# Side-chain swaps in a minibinder against a clan AA aspartic protease

The starting design was a largely helical, 80-residue minibinder that laid its single strand and two of its helices against a clan AA aspartic protease from an Armatimonadota bacterium. All structures and binding effects described here, however plausible, were computed rather than measured.

Target, possibly one domain of the protein: MEGVVRKLQAVIGIPFSILGRPDIVIEFVVDTGFSGELLLPKEAVEILGLPYQIDVMSTLADGVSRRVALHKATISWNGELLDVGVLATGNRPLLGTALLADHRLEIEFDEDSIVHVY

Starting design: DDDDDDDEELLEIVRKILKNLPPDFDKYDPEEAIKLVRSKSPDAFIKFFRELLEDVSFRLSLDFFENIRELIRKLKKLQQ

The two are predicted to dock like this:
């Protein structure tokens, strides 16, 4: 997978596979402090119609634990289709370390530099 | 006048969202967006954007969902 550095943020476009529709590529910010797979604002989850799975307790960077809806999505990740969890919270799309497990993340923090995940 | 100020703020957010769509996208009607703003309905906007994305492949930027989130949250505040 490749992405791009914009405004000192590592951004990766992830194709979402939604049955009966063309794929949608959604940009995510890589967040090594996020331990889940994917995170989207709840409004985005509603618009995309991602199936609800369960509520989980999530503690984000502010140290506050809250109940958050976990949804399901099918994505293309490094050439393979994966079923992943998407937390419906926050204000930006985030990509977490659960997707980066067993991969190498390489970032040069210059504008338009290529982000590599392999 | 308060309604007019709210409408202009909401319309500005809607314009930011629509500006990030492909330039040859002809599925949306600008008059429908104005009607949705006047309705002040978060559910109507969610339905509008869901339908907008239904049949077309898009690349959705970070700004797209930030602007949608801002729009929906402002609409919900106005319902209170």
């Amino acid at each position: 997978m490749e992405g791009v550095v914009r405004k000192l943020q590592a951004v990766i476009g992830i194709p979402f596979s939604i049955l009966g529709r063309p794929d949608i590529v959604i940009e995510f910010v890589v967040d090594t402090g996020f331990s889940g797979e994917l995170l989207l604002p709840k409004e985005a989850v509603e618009i995309l119609g991602l199936p609800y799975q369960i509520d989980v307790m999530s503690t984000l960077a502010d140290g506050v634990s809250r109940r958050v809806a976990l949804h399901k999505a099918t994505i293309s990740w490094n050439g393979e289709l994966l079923d992943v969890g998407v937390l419906a919270t926050g204000n930006r799309p985030l990509l977490g370390t659960a997707l980066l497990a067993d991969h190498r993340l390489e970032i040069e923090f210059d504008e338009d530099s290529i982000v590599h995940v392999y | 006048d308060d309604d007019d100020d709210d409408d202009e703020e909401l319309l500005e957010i809607v314009r930011k969202i629509l500006k990030n769509l492909p330039p040859d996208f002809d599925k949306y009607d600008p008059e429908e967006a104005i009607k949705l703003v006047r309705s002040k309905s978060p559910d109507a906007f969610i339905k509008f954007f869901r339908e907008l994305l239904e049949d077309v492949s898009f690349r959705l930027s970070l700004d797209f969902f930030e602007n949608i989130r801002e729009l929906i949250r402002k609409l919900k505040k106005l319902q209170q």

Binder F58 and L60 paired through backbone hydrogen bonds with target V25 and E27, while binder R59 formed a salt bridge with E27. The binder's third helix rested on target E46 and I47. Its fourth helix ran from L62, beside target V11, V29 and P93, across the target helix bearing E43, A44 and I47. Each step altered the current lead, the best binder design up to that point.

## Step 1. Position 68

Swapping I to L at position 68 increased predicted affinity. From the fourth helix, isoleucine had reached only target I47, whereas leucine also met E43 and A44. Leucine branches farther from the backbone, which probably let the same hydrophobic volume fit the target helix better. This design became the current lead.

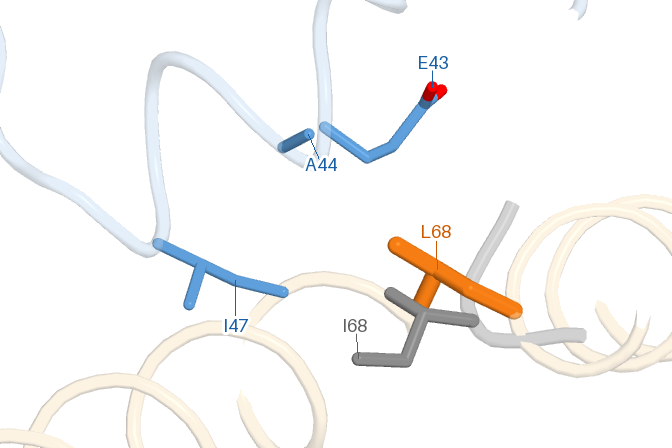
I to L at position 68 beside target E43, A44 and I47, with the old side chain gray, the new one orange and target residues blue. In every panel, a dashed line is a polar contact in that particular model; only those that persist from model to model count as bonds in the text.

## Step 2. Positions 49 and 59

With F to M at position 49 and R to K at position 59, predicted affinity decreased. M49 still lay against target I47, and K59 kept the salt bridge with target E27, although binder L68 lost target A44. The unchanged contacts at the swapped sites offered little explanation, and neither swap was kept.

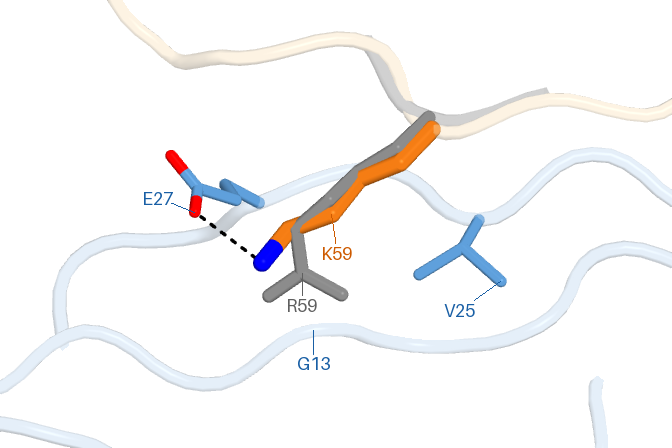
R to K at position 59, with target G13, V25 and E27.

## Step 3. Positions 54, 55 and 60

E to S at position 54, D to E at position 55 and L to I at position 60 together decreased predicted affinity. In the third helix, S54 gained contact with target R21 and E55 stayed peripheral. I60 preserved the strand pairing but lost target I24, a plausible though unisolated cause. The lead stood.

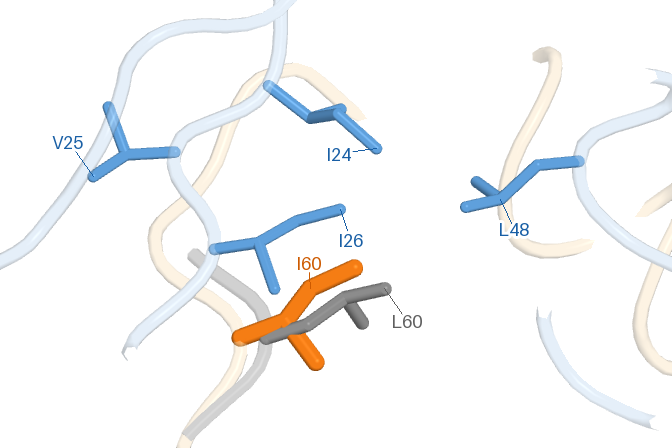
L to I at position 60, with target I24, V25, I26 and L48.

## Step 4. Positions 54 and 59

Pairing E to S at position 54 with R to K at position 59 left predicted affinity about the same, and the lead was retained. Position 54 still only grazed the target loop around R21. Lysine reproduced arginine's contacts with target V25 and E27, suggesting that either cation served and that M49 had been the likelier liability in step 2.

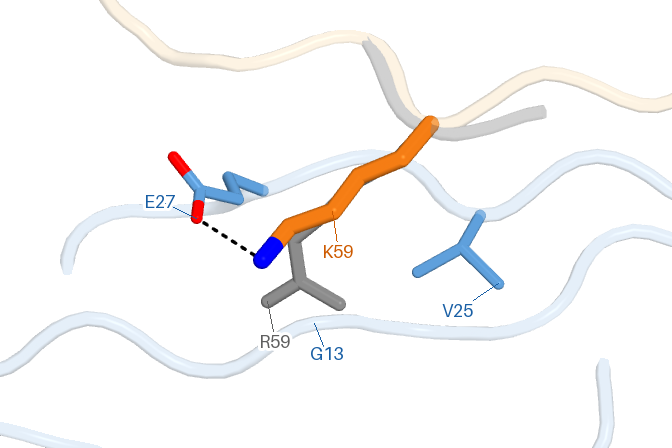
R to K at position 59, near target V25 and E27.

## Step 5. Positions 53 and 56

After L to M at position 53 and V to I at position 56, predicted affinity decreased. M53 settled against target I47, and I56, in the loop before the binder's strand, merely brushed target P22 and I24. Binder L68 lost target A44, so the added contact may have disturbed neighbouring packing. Both swaps were dropped.

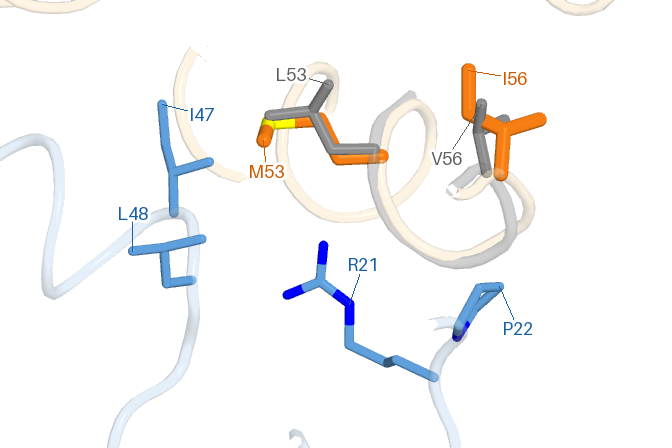
L to M at position 53 and V to I at position 56, with target R21, P22, I47 and L48.

## Step 6. Positions 58 and 60

F to L at position 58 and L to S at position 60 caused a large decrease in predicted affinity and were discarded. The strand pairing survived, but both side chains lost target I24, and small, polar S60 also lost I26. Backbone hydrogen bonds apparently needed the support of hydrophobic cover over these isoleucines.

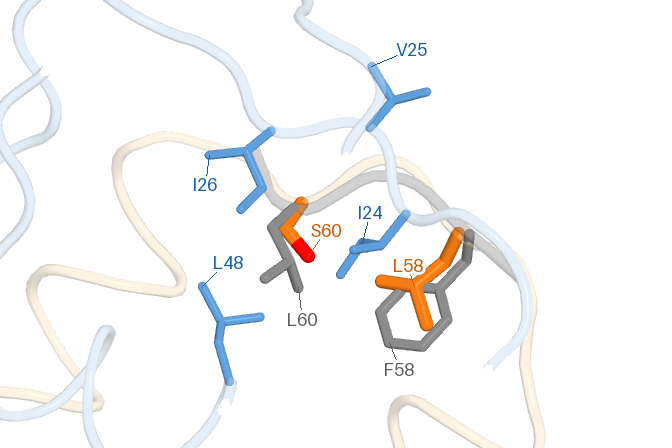
L to S at position 60 and F to L at position 58, with target I24, V25 and I26.

## Step 7. Positions 59 and 60

When R to H at position 59 accompanied L to R at position 60, predicted affinity decreased sharply. The complex could not be modelled reliably, leaving the new contacts unknown. Histidine may have weakened the pairing with target E27, and arginine would have brought charge where leucine had covered target I24 and I26. The lead was unchanged.

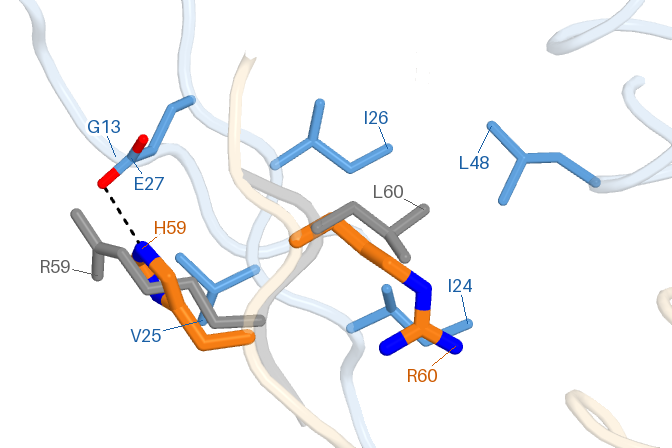
L to R at position 60 and R to H at position 59, with target I24, V25, I26 and E27.

## Step 8. Positions 61 and 69

S to T at position 61 and R to F at position 69 made little difference to predicted affinity and were not adopted. T61, just past the strand, made closer contact with target E27. F69 leaned on target N91 as arginine had, suggesting that another large side chain could fill that role in this lead.

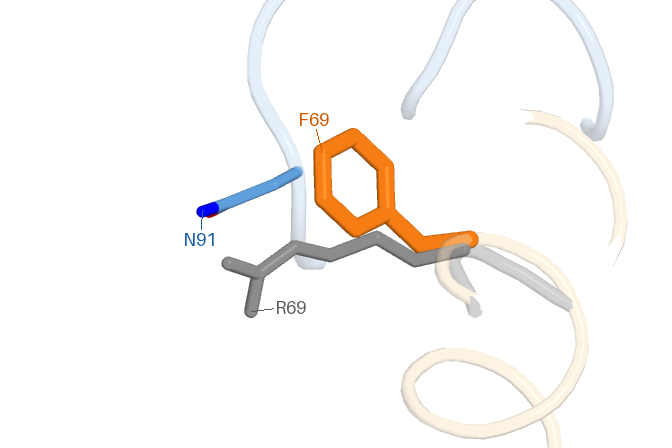
R to F at position 69, beside target N91.

## Step 9. Positions 55 and 57

Combining D to Y at position 55 with S to T at position 57 decreased predicted affinity. The tyrosine found no stable partner, while T57 exchanged serine's hydrogen bond to the target D23 backbone for contact with P22. Either an unused aromatic ring or the altered loop could have been responsible, and neither was carried forward.

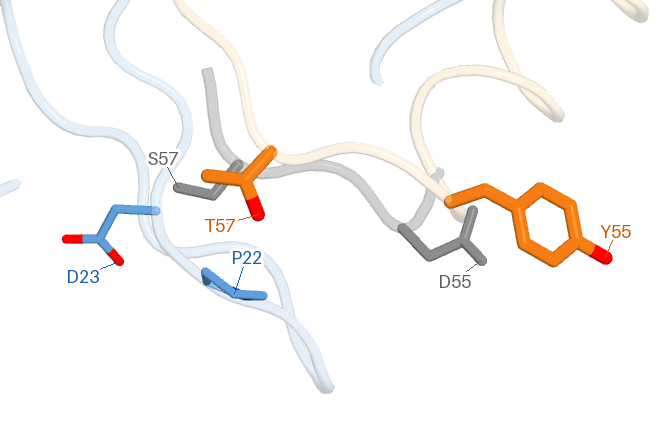
S to T at position 57 and D to Y at position 55, with target P22 and D23.

## Step 10. Positions 53, 57 and 68

L to F at position 53, S to D at position 57 and L to I at position 68 greatly decreased predicted affinity. F53 reached target I47, but D57 lost the hydrogen bond to target D23 and placed a like charge near it. I68 gave up target E43 and A44, undoing step 1. These losses probably compounded, and the lead stayed.

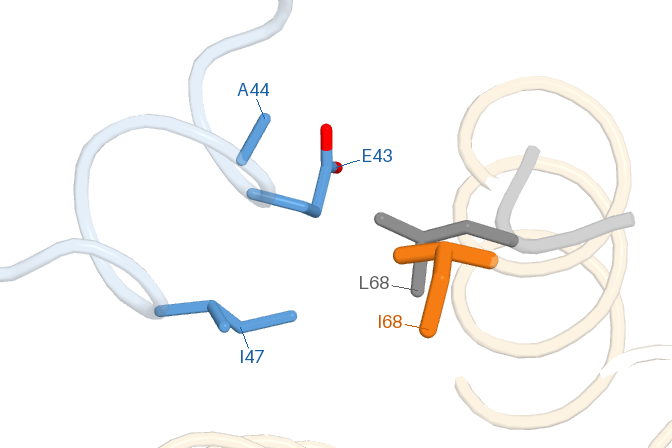
L to I at position 68, with target E43, A44 and I47.

## Step 11. Position 54

Alone, E to S at position 54 left predicted affinity essentially unchanged and was not kept. Both side chains only skimmed target R21 and P22. By inference, the decrease in step 3 had come from position 55 or 60.

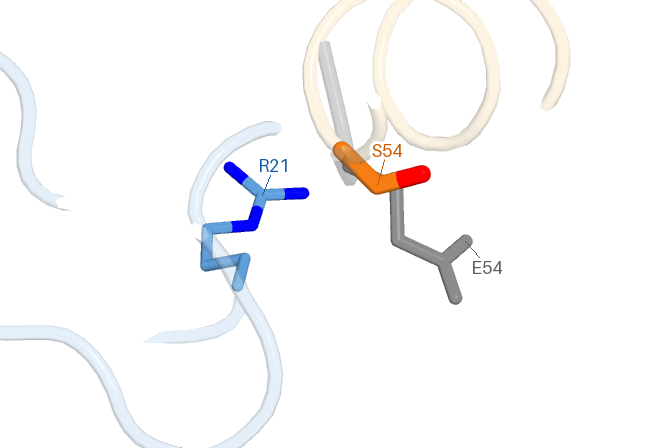
E to S at position 54, near target R21.

## Step 12. Positions 20 and 65

With N to Q at position 20 and F to I at position 65, predicted affinity increased. Position 20 made no lasting target contact. The smaller I65 gave up target I26, L40 and A44, kept P93 and gained P41. Although binder L68 lost packing, binder R69 now lay against target P41 and E43, with a salt bridge to E43 and a hydrogen bond to the G90 backbone. Removing the ring may have let the fourth helix reseat. Both swaps entered the current lead.

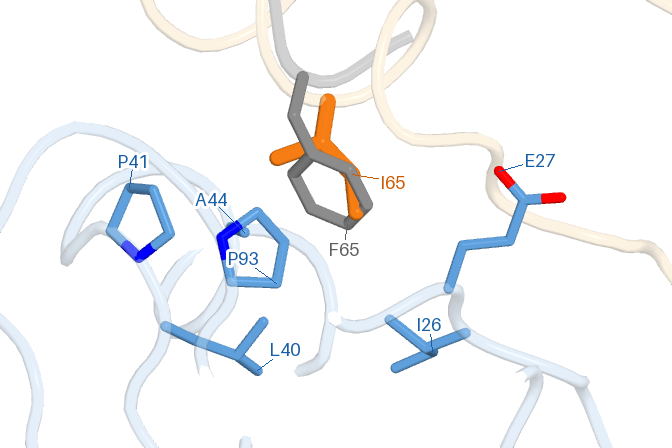
F to I at position 65, with target I26, L40, P41, A44 and P93.

## Step 13. Positions 65, 69 and 72

I to F at position 65, R to N at position 69 and I to R at position 72 decreased predicted affinity and were set aside. F65 recovered its broad packing, but N69 retained only target N91. R72 gained a salt bridge with target E43 while losing I47. The gains seemingly could not replace what R69 and I72 had supplied.

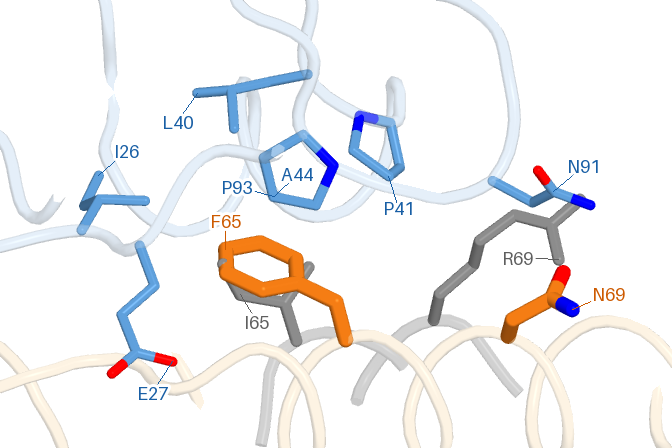
I to F at position 65 and R to N at position 69, with target I26, L40, P41, A44, N91 and P93.

## Step 14. Positions 54, 55 and 56

E to A at position 54, D to Q at position 55 and V to G at position 56 increased predicted affinity, and all three joined the current lead. A54 met target R21, whereas Q55 and G56 contributed little directly. Binder L60, I65 and L68 gained target I24, A44 and I47 respectively, although binder S57 lost its hydrogen bond. Glycine may have eased the turn into the strand, and shedding negative charge may have helped near target D23, but no swap was isolated.

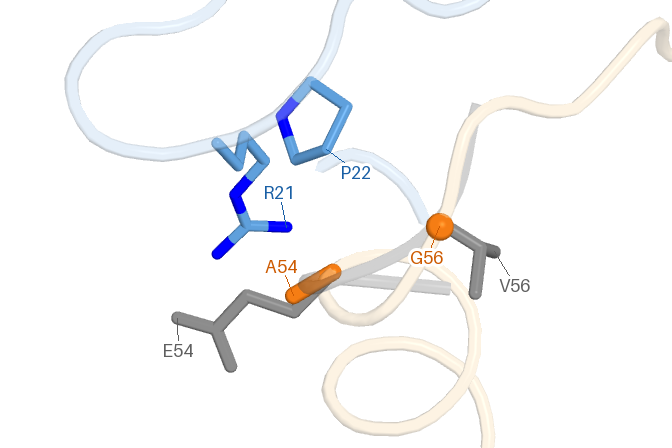
E to A at position 54 and V to G at position 56, with target R21 and P22.

## Step 15. Positions 47 and 69

Following K to E at position 47 and R to N at position 69, predicted affinity decreased, so the lead remained. Binder position 47 had no steady partner either way. The shorter, neutral N69 kept target P41 but lost E43, G90 and N91. Binder R73 formed polar bonds with those residues, apparently without compensating fully.

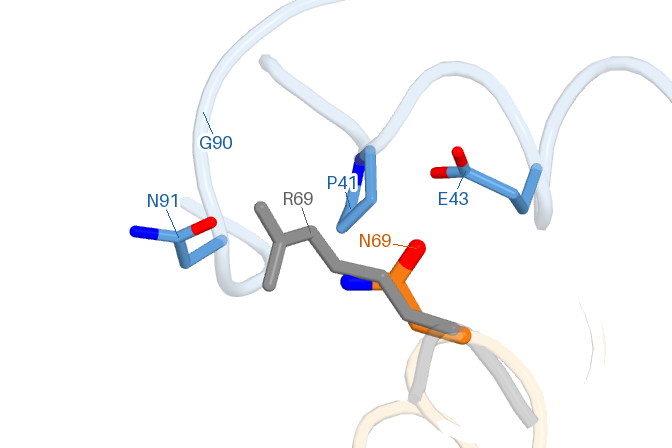
R to N at position 69, with target P41, E43, G90 and N91.

## Step 16. Position 72

The single swap of I to R at position 72 produced a large decrease in predicted affinity and was rejected. Arginine gained a salt bridge with target E46 but abandoned I47, and binder R69 lost its bond to target G90. Hydrophobic packing here appeared to be worth much more than an extra charge pair.

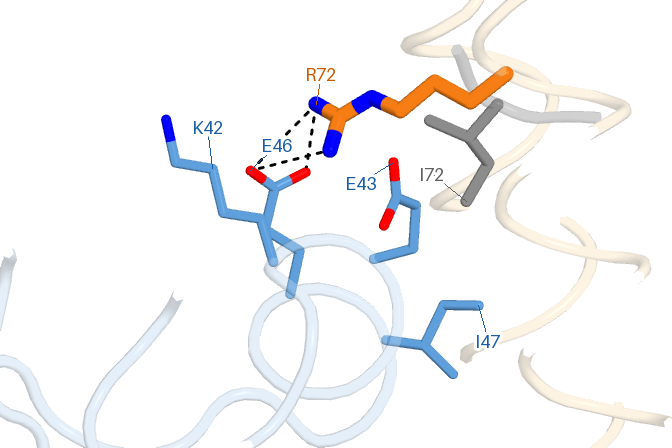
I to R at position 72, with target K42, E43, E46 and I47.

## Step 17. Position 54

After A to S at position 54, predicted affinity held about level, and the lead kept alanine. Serine contacted target R21 just as alanine had, and a new hydrogen bond from binder R50 to the target I47 backbone brought no evident benefit.

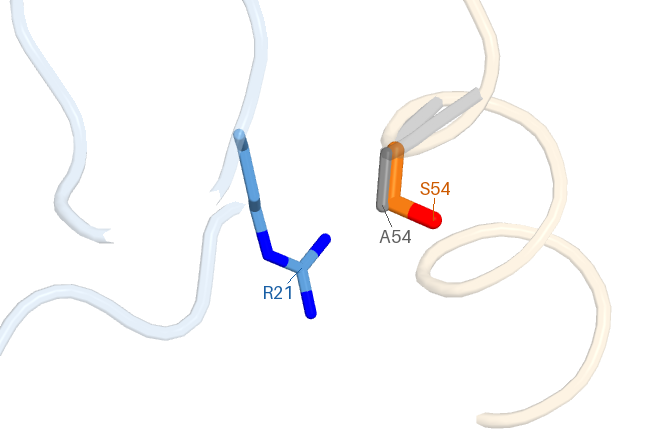
A to S at position 54, beside target R21.

## Step 18. Positions 2, 65 and 69

D to N at position 2, I to F at position 65 and R to N at position 69 decreased predicted affinity and were not retained. Position 2 stayed off the interface. F65 regained target I26 and L40, but N69 held only target N91, and binder I72 slipped off target I47. Again, broader aromatic packing did not seem to offset losses farther along the helix.

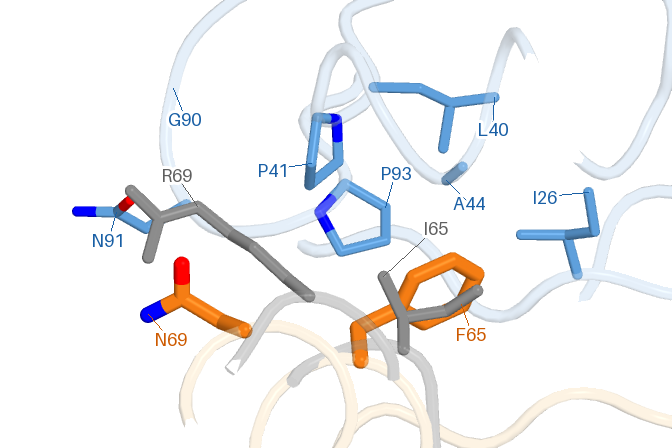
I to F at position 65 and R to N at position 69, with target I26, L40, P41, G90 and N91.

## Step 19. Positions 34, 42 and 69

With I to L at position 34, P to I at position 42 and R to N at position 69, predicted affinity decreased, leaving the lead in place. Neither of the first two positions engaged the target. N69 bonded to the target N91 backbone but lost E43 and G90. Its recurrence in lower-ranked designs implicated it, although it was never tested alone.

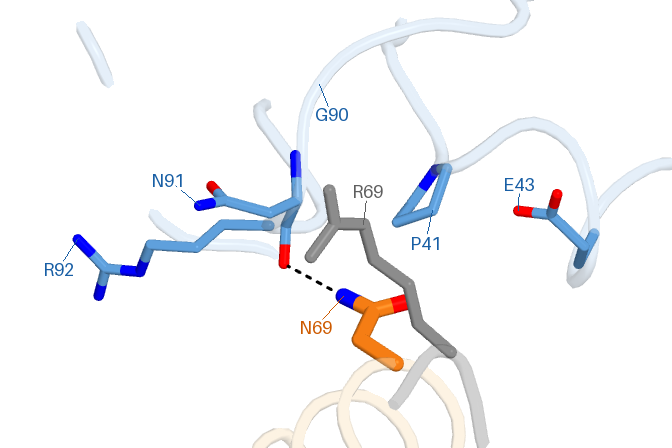
R to N at position 69, with target P41, E43, G90, N91 and R92.

## The final design and what the target favored

The best design came from step 14, with predicted affinity greatly increased over the start. It carried Q20, A54, Q55, G56, I65 and L68.

Final design: DDDDDDDEELLEIVRKILKQLPPDFDKYDPEEAIKLVRSKSPDAFIKFFRELLAQGSFRLSLDFIENLRELIRKLKKLQQ

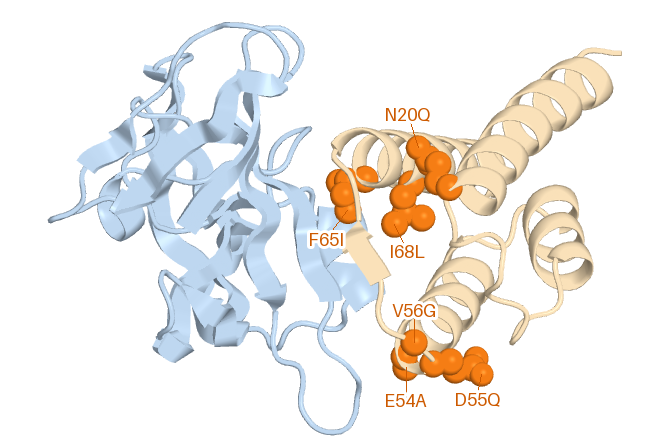
The final complex, with the target pale blue, the binder pale orange and side chains that differ from the start as orange spheres.

The predictions favored a binder strand paired with target V25 and E27, carrying hydrophobic F58 and L60, with L60 covering target I24 and I26, and either R or K at position 59 facing E27. Binder L62, never varied, extended the packing to target V11, V29 and P93. Around target I47, the favored binder side chains were nonpolar, notably F49, L68 and I72. The best models combined a compact I65 with a long, cationic R69 reaching target E43 and G90, and had a small residue at position 54 followed by Q55 and G56.

The predictions most clearly disfavored arginine at position 72, despite its salt bridge, and preferred leucine to isoleucine at position 68. Combined swaps also argued against polar or charged residues at position 60 and asparagine at position 69. Added contacts generally did not raise predicted affinity when they came at the expense of these anchors.